Target, an enoyl-CoA hydratase/isomerase family protein: MKVEDIQDIIYEKEENGICTITFNRPERRNALSQVTFLEIQTVLDDMEKDKNTRVLIMTGSPEGRAFSSGGYFNMKMMTQIPEEILKEIDLMDIAQKKTCMKFWNFTKPVIAAINGLALGAGFTMPLVGADLIYMADDPETYIGLIFVKRAIIPEFSLSFLLPFYVGFQKAKEILYFGDKIYAKEAEKLGLINKSVPPGDLMALAREKAESLIPPKGPSAAIKLMKKTMHDYFRDILSSTLDKENEGIQASLKTRDFRESTKSLSEKRDPVFKGK

Starting design, a 94-residue minibinder: GKSIEERTVELDPDDAPEGFNLQEALTIVVSNELDEDDEDFLLDVKLLSMEVLPDGDIELRLFATKTTFPDDEDEPDTVSDYLVILIVHKDKPN

The predicted pose of the binder on its target:
Amino acid sequence: MKVEDIQDIIYEKEENGICTITFNRPERRNALSQVTFLEIQTVLDDMEKDKNTRVLIMTGSPEGRAFSSGGYFNMKMMTQIPEEILKEIDLMDIAQKKTCMKFWNFTKPVIAAINGLALGAGFTMPLVGADLIYMADDPETYIGLIFVKRAIIPEFSLSFLLPFYVGFQKAKEILYFGDKIYAKEAEKLGLINKSVPPGDLMALAREKAESLIPPKGPSAAIKLMKKTMHDYFRDILSSTLDKENEGIQASLKTRDFRESTKSLSEKRDPVFKGK
Amino acid sequence: GKSIEERTVELDPDDAPEGFNLQEALTIVVSNELDEDDEDFLLDVKLLSMEVLPDGDIELRLFATKTTFPDDEDEPDTVSDYLVILIVHKDKPN
Repeated sequence: MKVEDIQDIIYEKEENGICTITFNRPERRNALSQVTFLEIQTVLDDMEKDKNTRVLIMTGSPEGRAFSSGGYFNMKMMTQIPEEILKEIDLMDIAQKKTCMKFWNFTKPVIAAINGLALGAGFTMPLVGADLIYMADDPETYIGLIFVKRAIIPEFSLSFLLPFYVGFQKAKEILYFGDKIYAKEAEKLGLINKSVPPGDLMALAREKAESLIPPKGPSAAIKLMKKTMHDYFRDILSSTLDKENEGIQASLKTRDFRESTKSLSEKRDPVFKGK
Repeated sequence: GKSIEERTVELDPDDAPEGFNLQEALTIVVSNELDEDDEDFLLDVKLLSMEVLPDGDIELRLFATKTTFPDDEDEPDTVSDYLVILIVHKDKPN
């Protein structure tokens, strides 16, 4: 995929070295498809080659009324993708190992500005991908790790990252019940760096981006700090993604996964059987 | 040995099921095709190949294993294997 093929996100480069990707599927609350993940990989590759790019900010289009509602794919979308692009998508990589490892190996700082709801991959993706996360303190802005409601398990190495950030008992409570996490609680848990009023979010993200790059920030040292921290955990992250790919496949085989889908379409509470 | 039952499913894009990812969507399609009388079963679906046909339709070849649990616990589970050929029709250009 080439930068000119990008459709699901808006990729902008500024002369000062700040780059922004904006998730832009407003009809679907900025949902993420397999094409979206390939576009993210394309942006990361482009920034690694372009010496004028120095820091990445990720945010959701305001028209989407979300940061991202998470993973969404239907077969109609597949028929609209050029064959050469469709062949680049690894359909067996459900946990998104390729994108996750590309983020982990990315040498430049990444800041997520969570400006609206972030469900499923809409949060697991920035949790692995961003070096810093700022979140709007607003009743319509929350994290939803809702995998249990679909009888599936997480992706993007959340099985490692969530316990690492919040402790093992709290991670289980979050995953087993799937309750909303608002900005102040997310900060208290250590899932995000700071909650701020919605009107201050992008200004803060840009201020921190400027502080990480020349002339204010020693970008070479910051790159080395990131590499040193990320090298230590690289094998654990990779191994967790392999286990997540296996676990997602196992969960999709279950009768309870099908019940979760059927009950949703019938607008009723599911009746799970544990198989 | 068991024989592999072949099924062909043609899907209009407007009727395509949704999911968080393609594997979820494929599992739902195969489940709907193989579900008899709303029974309890396990379903394993593996993508064998994907091909864009000359007319723009997409052919997916899927290997599916269905495990059905009998009401009588003294009877063994039934395991059935399927080759599912899914044709996803291309939207016509406007």

The site on the target included a hydrophobic patch (Phe73, Met75, Met78 and Leu91) and a largely basic surface (Arg150, Lys253, Arg255, Arg258, Lys262 and Lys273). The binder's first helix reached across both, the preceding loop paired with the backbone of target Tyr72 and Phe73, and the strands added contacts on either side. All structures and binding outcomes were computational estimates, and none was measured.

## Step 1: Position 22

Binder leucine 22, in the first helix against target Phe73, Met78 and Leu91, was changed to valine. With valine in place, predicted affinity was essentially unchanged, and leucine stayed. The shorter side chain lost target Met78, while binder Ala25 gained a contact with target Phe73 that may have compensated.

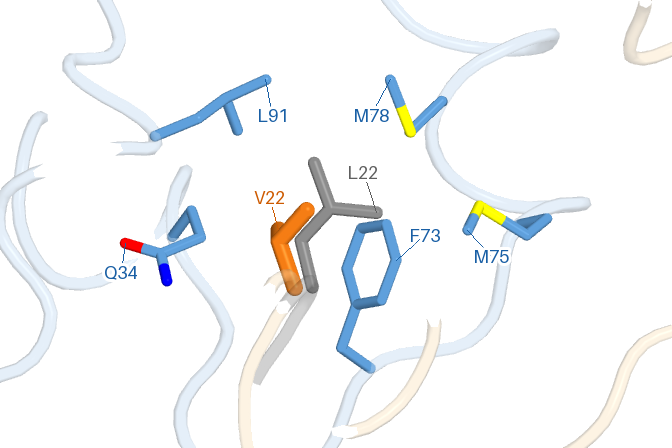
Leucine 22 (gray) to valine (orange), with target Phe73, Met78 and Leu91 in blue. Throughout, dashed lines are the polar contacts of just the one model drawn; the text counts only contacts that most of the models share.

## Step 2: Position 31

Serine 31, a first-helix residue hydrogen-bonded to target Arg258, was changed to glycine. The mutant was expected to bind more avidly than the starting design and was carried forward. Glycine only grazed the arginine, and binder Asp91 also lost contacts, so the interface offered no clear explanation for the gain.

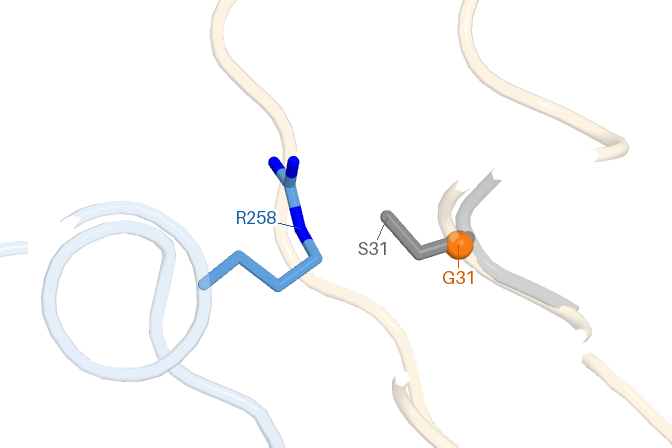
Serine 31 to glycine, beside target Arg258.

## Step 3: Position 22

Leucine 22, resting on target Phe73, Met78 and Leu91, was changed to phenylalanine. Modelled binding remained comparable to that of the best design so far, and the change was not kept. The ring preserved those contacts and added target Met75. Together with the valine result, this suggested that the patch accepted hydrophobic side chains of several sizes.

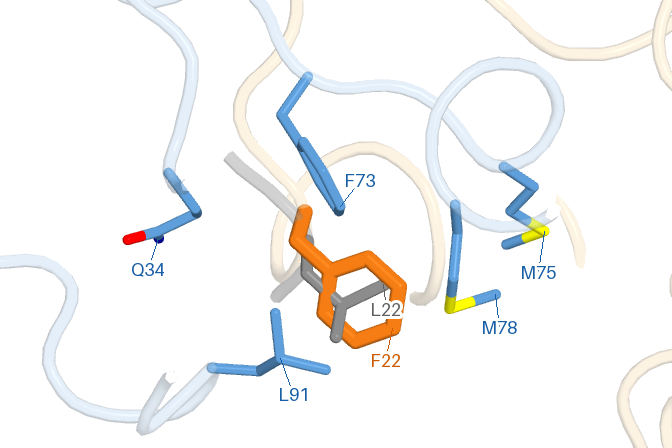
Leucine 22 to phenylalanine, among target Phe73, Met75, Met78 and Leu91.

## Step 4: Positions 14 and 44

The changes were aspartate 14 to arginine, in the loop, and aspartate 44 to serine, in the second strand. The aspartates had formed salt bridges with target Lys76 and Lys253, respectively. In the predictions this mutant looked like a large setback, and it was discarded. Binder Arg14 found no stable partner, and Ser44 touched target Lys253 without a charge to pair with it. Removing acids near lysines plausibly cost attraction, although neither change was tested alone.

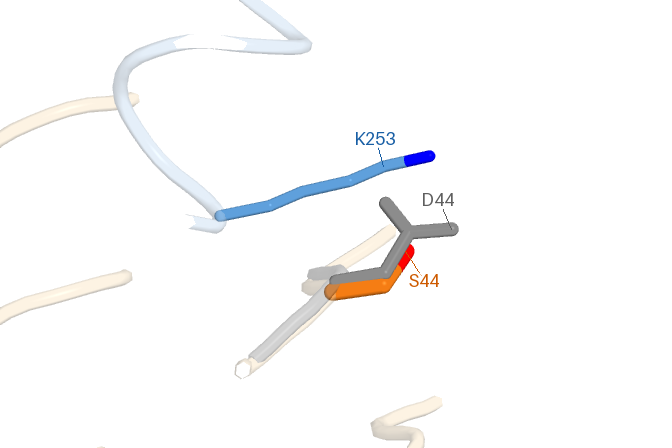
Aspartate 44 to serine, beside target Lys253.

## Step 5: Positions 19 and 22

Glycine 19 to lysine was combined with leucine 22 to tryptophan. The loop glycine had shared a backbone hydrogen bond with target Phe73, and the leucine had sat on the hydrophobic patch. Once both changes were in the sequence, computed affinity was far lower, and neither was kept. The binder could not be placed reliably, leaving its contacts unknown. The loop may have needed glycine's backbone freedom, or tryptophan may have exceeded the room that accommodated phenylalanine.

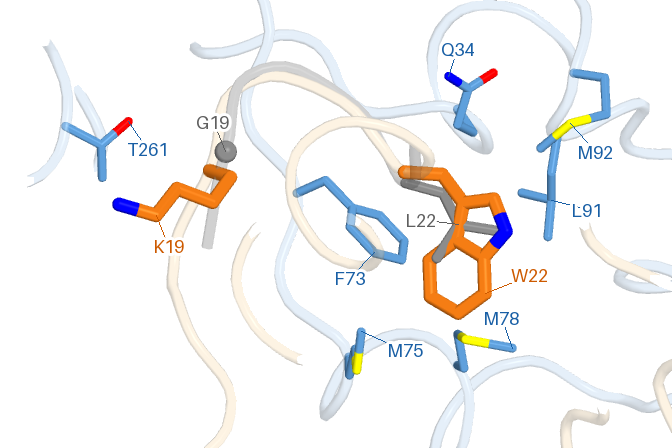
Glycine 19 to lysine and leucine 22 to tryptophan, with target Phe73, Met75, Met78 and Leu91.

## Step 6: Position 16

Alanine 16, in the loop against target Met75 and Lys76, was changed to leucine. The mutant was predicted to bind less avidly than the best design so far and was dropped. Leucine touched the same residues, while binder Glu18 lost contact with target Asn74. The branched side chain may have nudged the loop, but the contacts explained little.

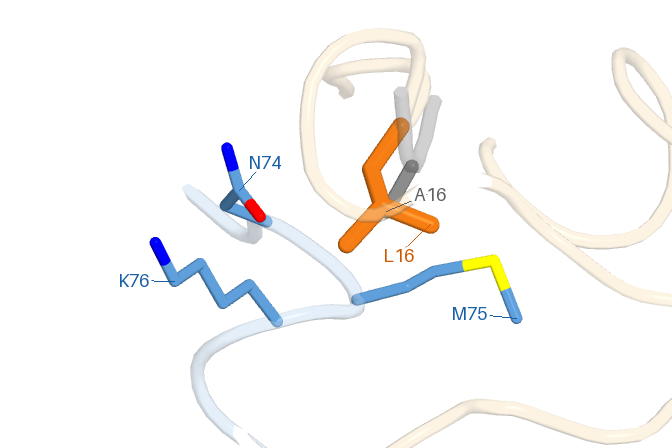
Alanine 16 to leucine, near target Asn74, Met75 and Lys76.

## Step 7: Positions 23 and 28

The first helix received two changes, glutamine 23 to methionine and isoleucine 28 to histidine. Glutamine had touched target Ile94, Gln249 and Leu252, and isoleucine had touched target Phe257 and Thr261. Modelled binding deteriorated, and both changes were set aside. Methionine lay against target Met92 and Ile94, and histidine kept only target Thr261. Either could have loosened the helix's fit against target Leu252 and Phe257.

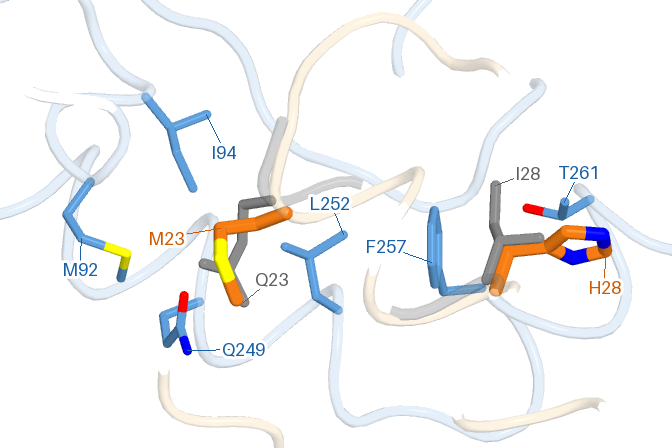
Glutamine 23 to methionine and isoleucine 28 to histidine, with target Met92, Ile94, Leu252, Phe257 and Thr261.

## Step 8: Positions 17 and 20

In the loop, proline 17 to valine was paired with phenylalanine 20 to serine. The old residues had made backbone hydrogen bonds with target Met75 and Tyr72, respectively, and phenylalanine had also leaned on target Gly71, Arg150 and Ile152. The mutant looked like an improvement in predicted binding, and both changes were carried forward. The backbone bonds persisted, serine hydrogen-bonded to target Arg150, and binder Leu11 reached target Met75. A polar partner may have suited the arginine better, though valine could also have contributed.

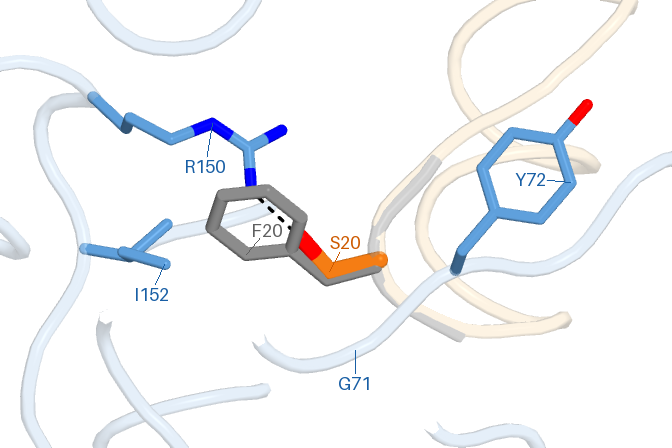
Phenylalanine 20 to serine, with target Gly71, Tyr72, Arg150 and Ile152.

## Step 9: Position 26

Leucine 26, in the first helix against target Met75, was changed to arginine. With arginine present, predicted affinity fell steeply, and leucine was retained. No dependable binding arrangement emerged. A long, charged side chain was probably hard to accommodate in this nonpolar contact.

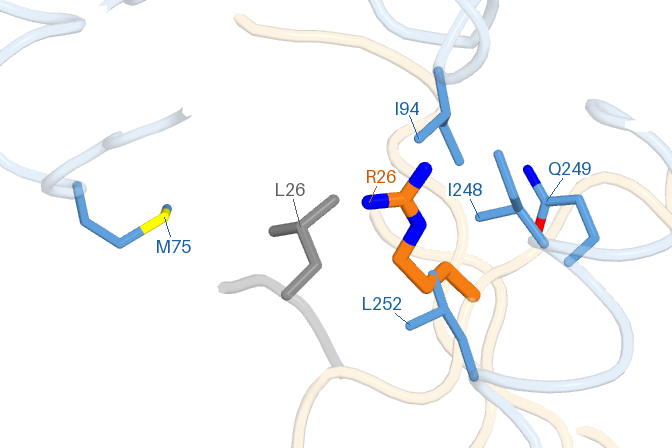
Leucine 26 to arginine, overlaid on the earlier design's pose, with target Met75, Ile94 and Leu252.

## Step 10: Positions 26 and 42

Leucine 26 to arginine was combined with leucine 42 to glutamate. The first leucine had contacted target Met75, whereas the other, in the second strand, had only brushed target residues including Lys253, Arg255 and Arg258. This mutant was expected to bind far less avidly than the best design so far and was rejected. Its placement was again uncertain. The arginine alone had produced a large loss, and an acid near the basic surface did not rescue it.

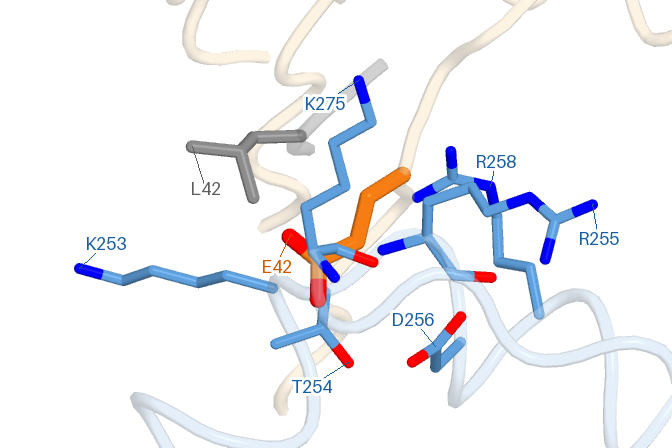
Leucine 42 to glutamate, overlaid on the earlier design's pose, with target Lys253, Arg255, Arg258 and Lys275.

## Step 11: Positions 41 and 43

The second strand received phenylalanine 41 to leucine and leucine 43 to phenylalanine. Both old residues had lain against target Arg258, and their backbones had hydrogen-bonded to target Arg258 and Lys253, respectively. Computed binding deteriorated sharply, and the swap was discarded. Both hydrogen bonds disappeared, as did the salt bridge from binder Asp40 to target Lys273. The strand had probably shifted, at a cost that a new bridge from binder Asp35 to target Arg258 did not cover.

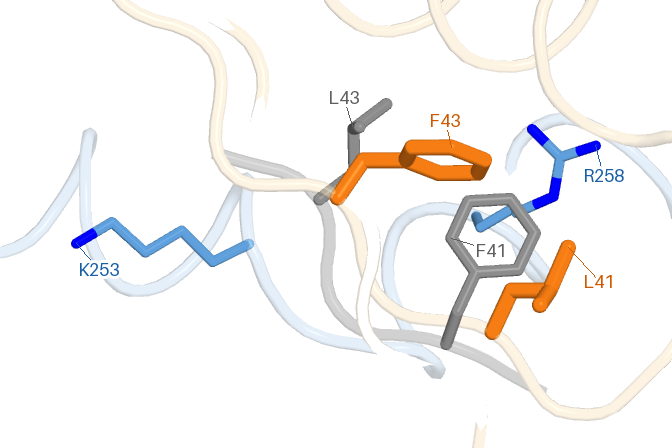
Phenylalanine 41 to leucine and leucine 43 to phenylalanine, with target Lys253 and Arg258.

## Step 12: Positions 16 and 60

Alanine 16 to glutamate accompanied leucine 60 to phenylalanine. The alanine by then had no persistent target contact, and the leucine, in the third strand, touched target Met78. The predicted result looked neutral, and the pair was not adopted. Glutamate found no steady partner, while phenylalanine added target Met75. Further contact with this already covered patch seemed to offer little.

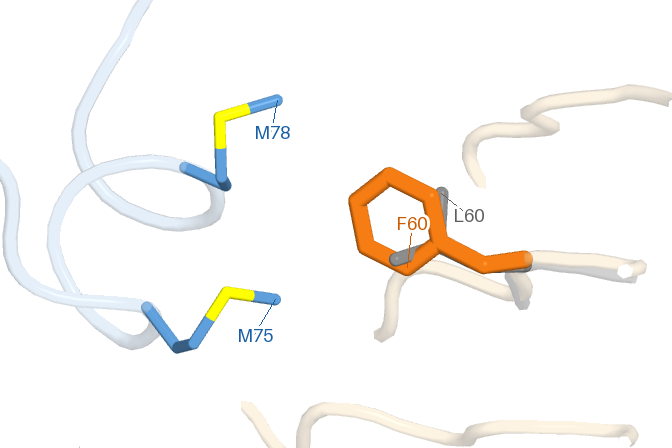
Leucine 60 to phenylalanine, beside target Met75 and Met78.

## Step 13: Positions 38 and 69

Two loop residues were changed, aspartate 38 to tryptophan and phenylalanine 69 to glutamate. The aspartate had formed a salt bridge with target Lys262, and the phenylalanine had rested on target Lys275. With both changes present, predicted affinity was about the same, and neither was kept. Tryptophan lay against the first lysine, and glutamate scarcely reached the second. These contacts may have mattered little, or their effects may have cancelled.

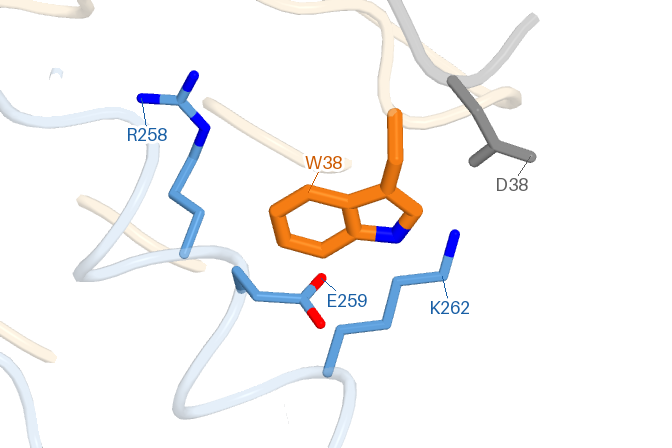
Aspartate 38 to tryptophan, near target Arg258, Glu259 and Lys262.

## Step 14: Positions 16 and 20

Alanine 16 to glutamate was paired with serine 20 to glutamate. The alanine lacked a stable partner, while the serine touched target Gly71 and hydrogen-bonded to target Tyr72 and Arg150. The mutant was predicted to bind more avidly than the best design so far, and both changes were kept.

Binder Glu16 formed a salt bridge with target Lys76 and a hydrogen bond with target Asn74. Binder Glu20 kept its backbone bond and formed a salt bridge with target Arg150, despite the like charge of target Glu155 nearby. Charge pairing was the likely benefit. Glu16 had made neither of its bonds in step 12, so its role appeared to depend on context, and neither change could be credited alone.

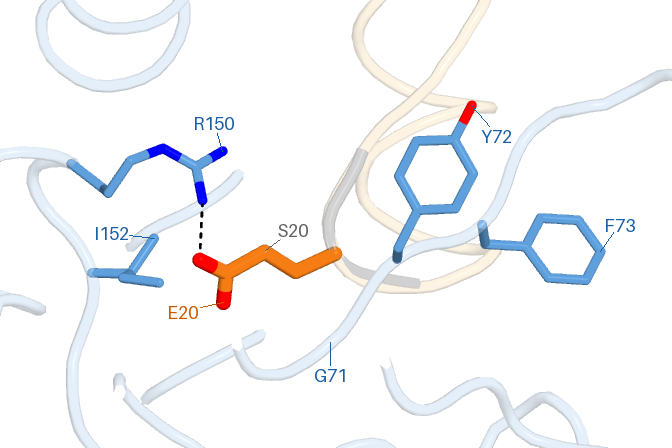
Serine 20 to glutamate, with target Gly71, Tyr72 and Arg150.

## Step 15: Positions 24 and 47

The changes were glutamate 24 to phenylalanine, in the first helix, and leucine 47 to lysine, in the second strand. The glutamate had formed a salt bridge with target Arg150 and touched target Leu252 and Phe257, while the leucine had contacted target Leu91. This mutant looked like a major loss in predicted binding and was discarded. Phenylalanine met target Ile94, Ile152, Ile248 and Leu252, but lysine made no lasting contact. The new packing apparently could not offset losing the salt bridge, the leucine contact, or both.

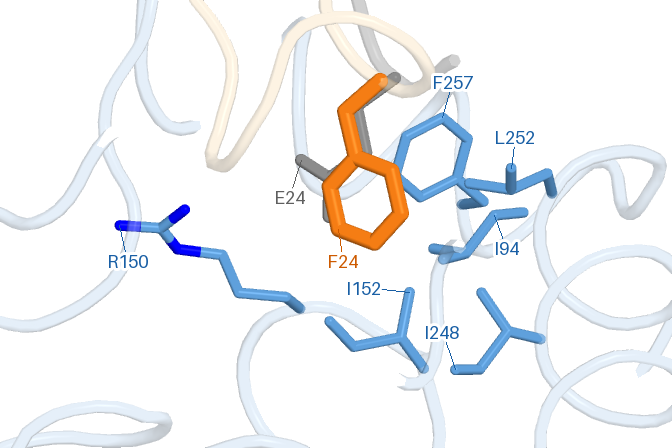
Glutamate 24 to phenylalanine, with target Ile94, Arg150, Ile152, Ile248, Leu252 and Phe257.

## The resulting design

The best design overall came from step 14 and was predicted to bind far better than the start. It carried alanine 16 to glutamate, proline 17 to valine, phenylalanine 20 to glutamate and serine 31 to glycine.

Final sequence: GKSIEERTVELDPDDEVEGENLQEALTIVVGNELDEDDEDFLLDVKLLSMEVLPDGDIELRLFATKTTFPDDEDEPDTVSDYLVILIVHKDKPN

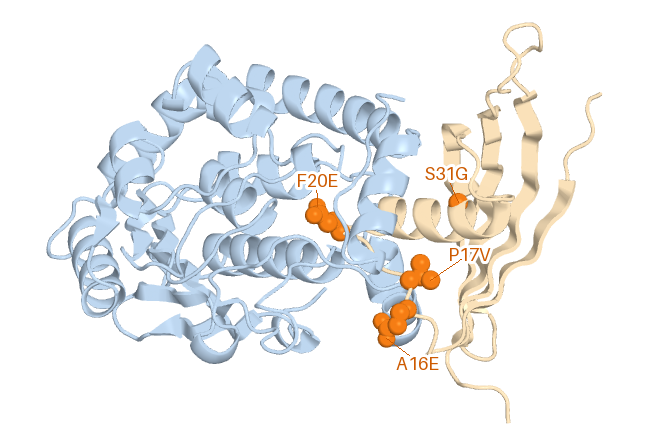
The final complex, with the target in pale blue, the binder in pale orange and side chains that differ from the start as orange spheres.

## Preferences of the target

The predictions favored acidic binder residues facing the target's basic ones: Glu16 at target Lys76, Glu20 and Glu24 at target Arg150, and Asp44 at target Lys253. Backbone hydrogen bonds from binder Val17, Gly19, Glu20, Phe41 and Leu43 supported the modelled interface, and glycine was preferred to serine at position 31 for unclear reasons. Over the hydrophobic patch, the favored design kept leucines at binder positions 22, 26 and 47, with valine or phenylalanine also tolerated at 22.

The predictions disfavored arginine at binder position 26 and leucine at 16. On the weaker evidence of paired changes, they also argued against removing the acids at 14, 24 and 44, replacing Gln23 and Ile28, swapping residues 41 and 43, and introducing lysine at 19 or 47 or tryptophan at 22.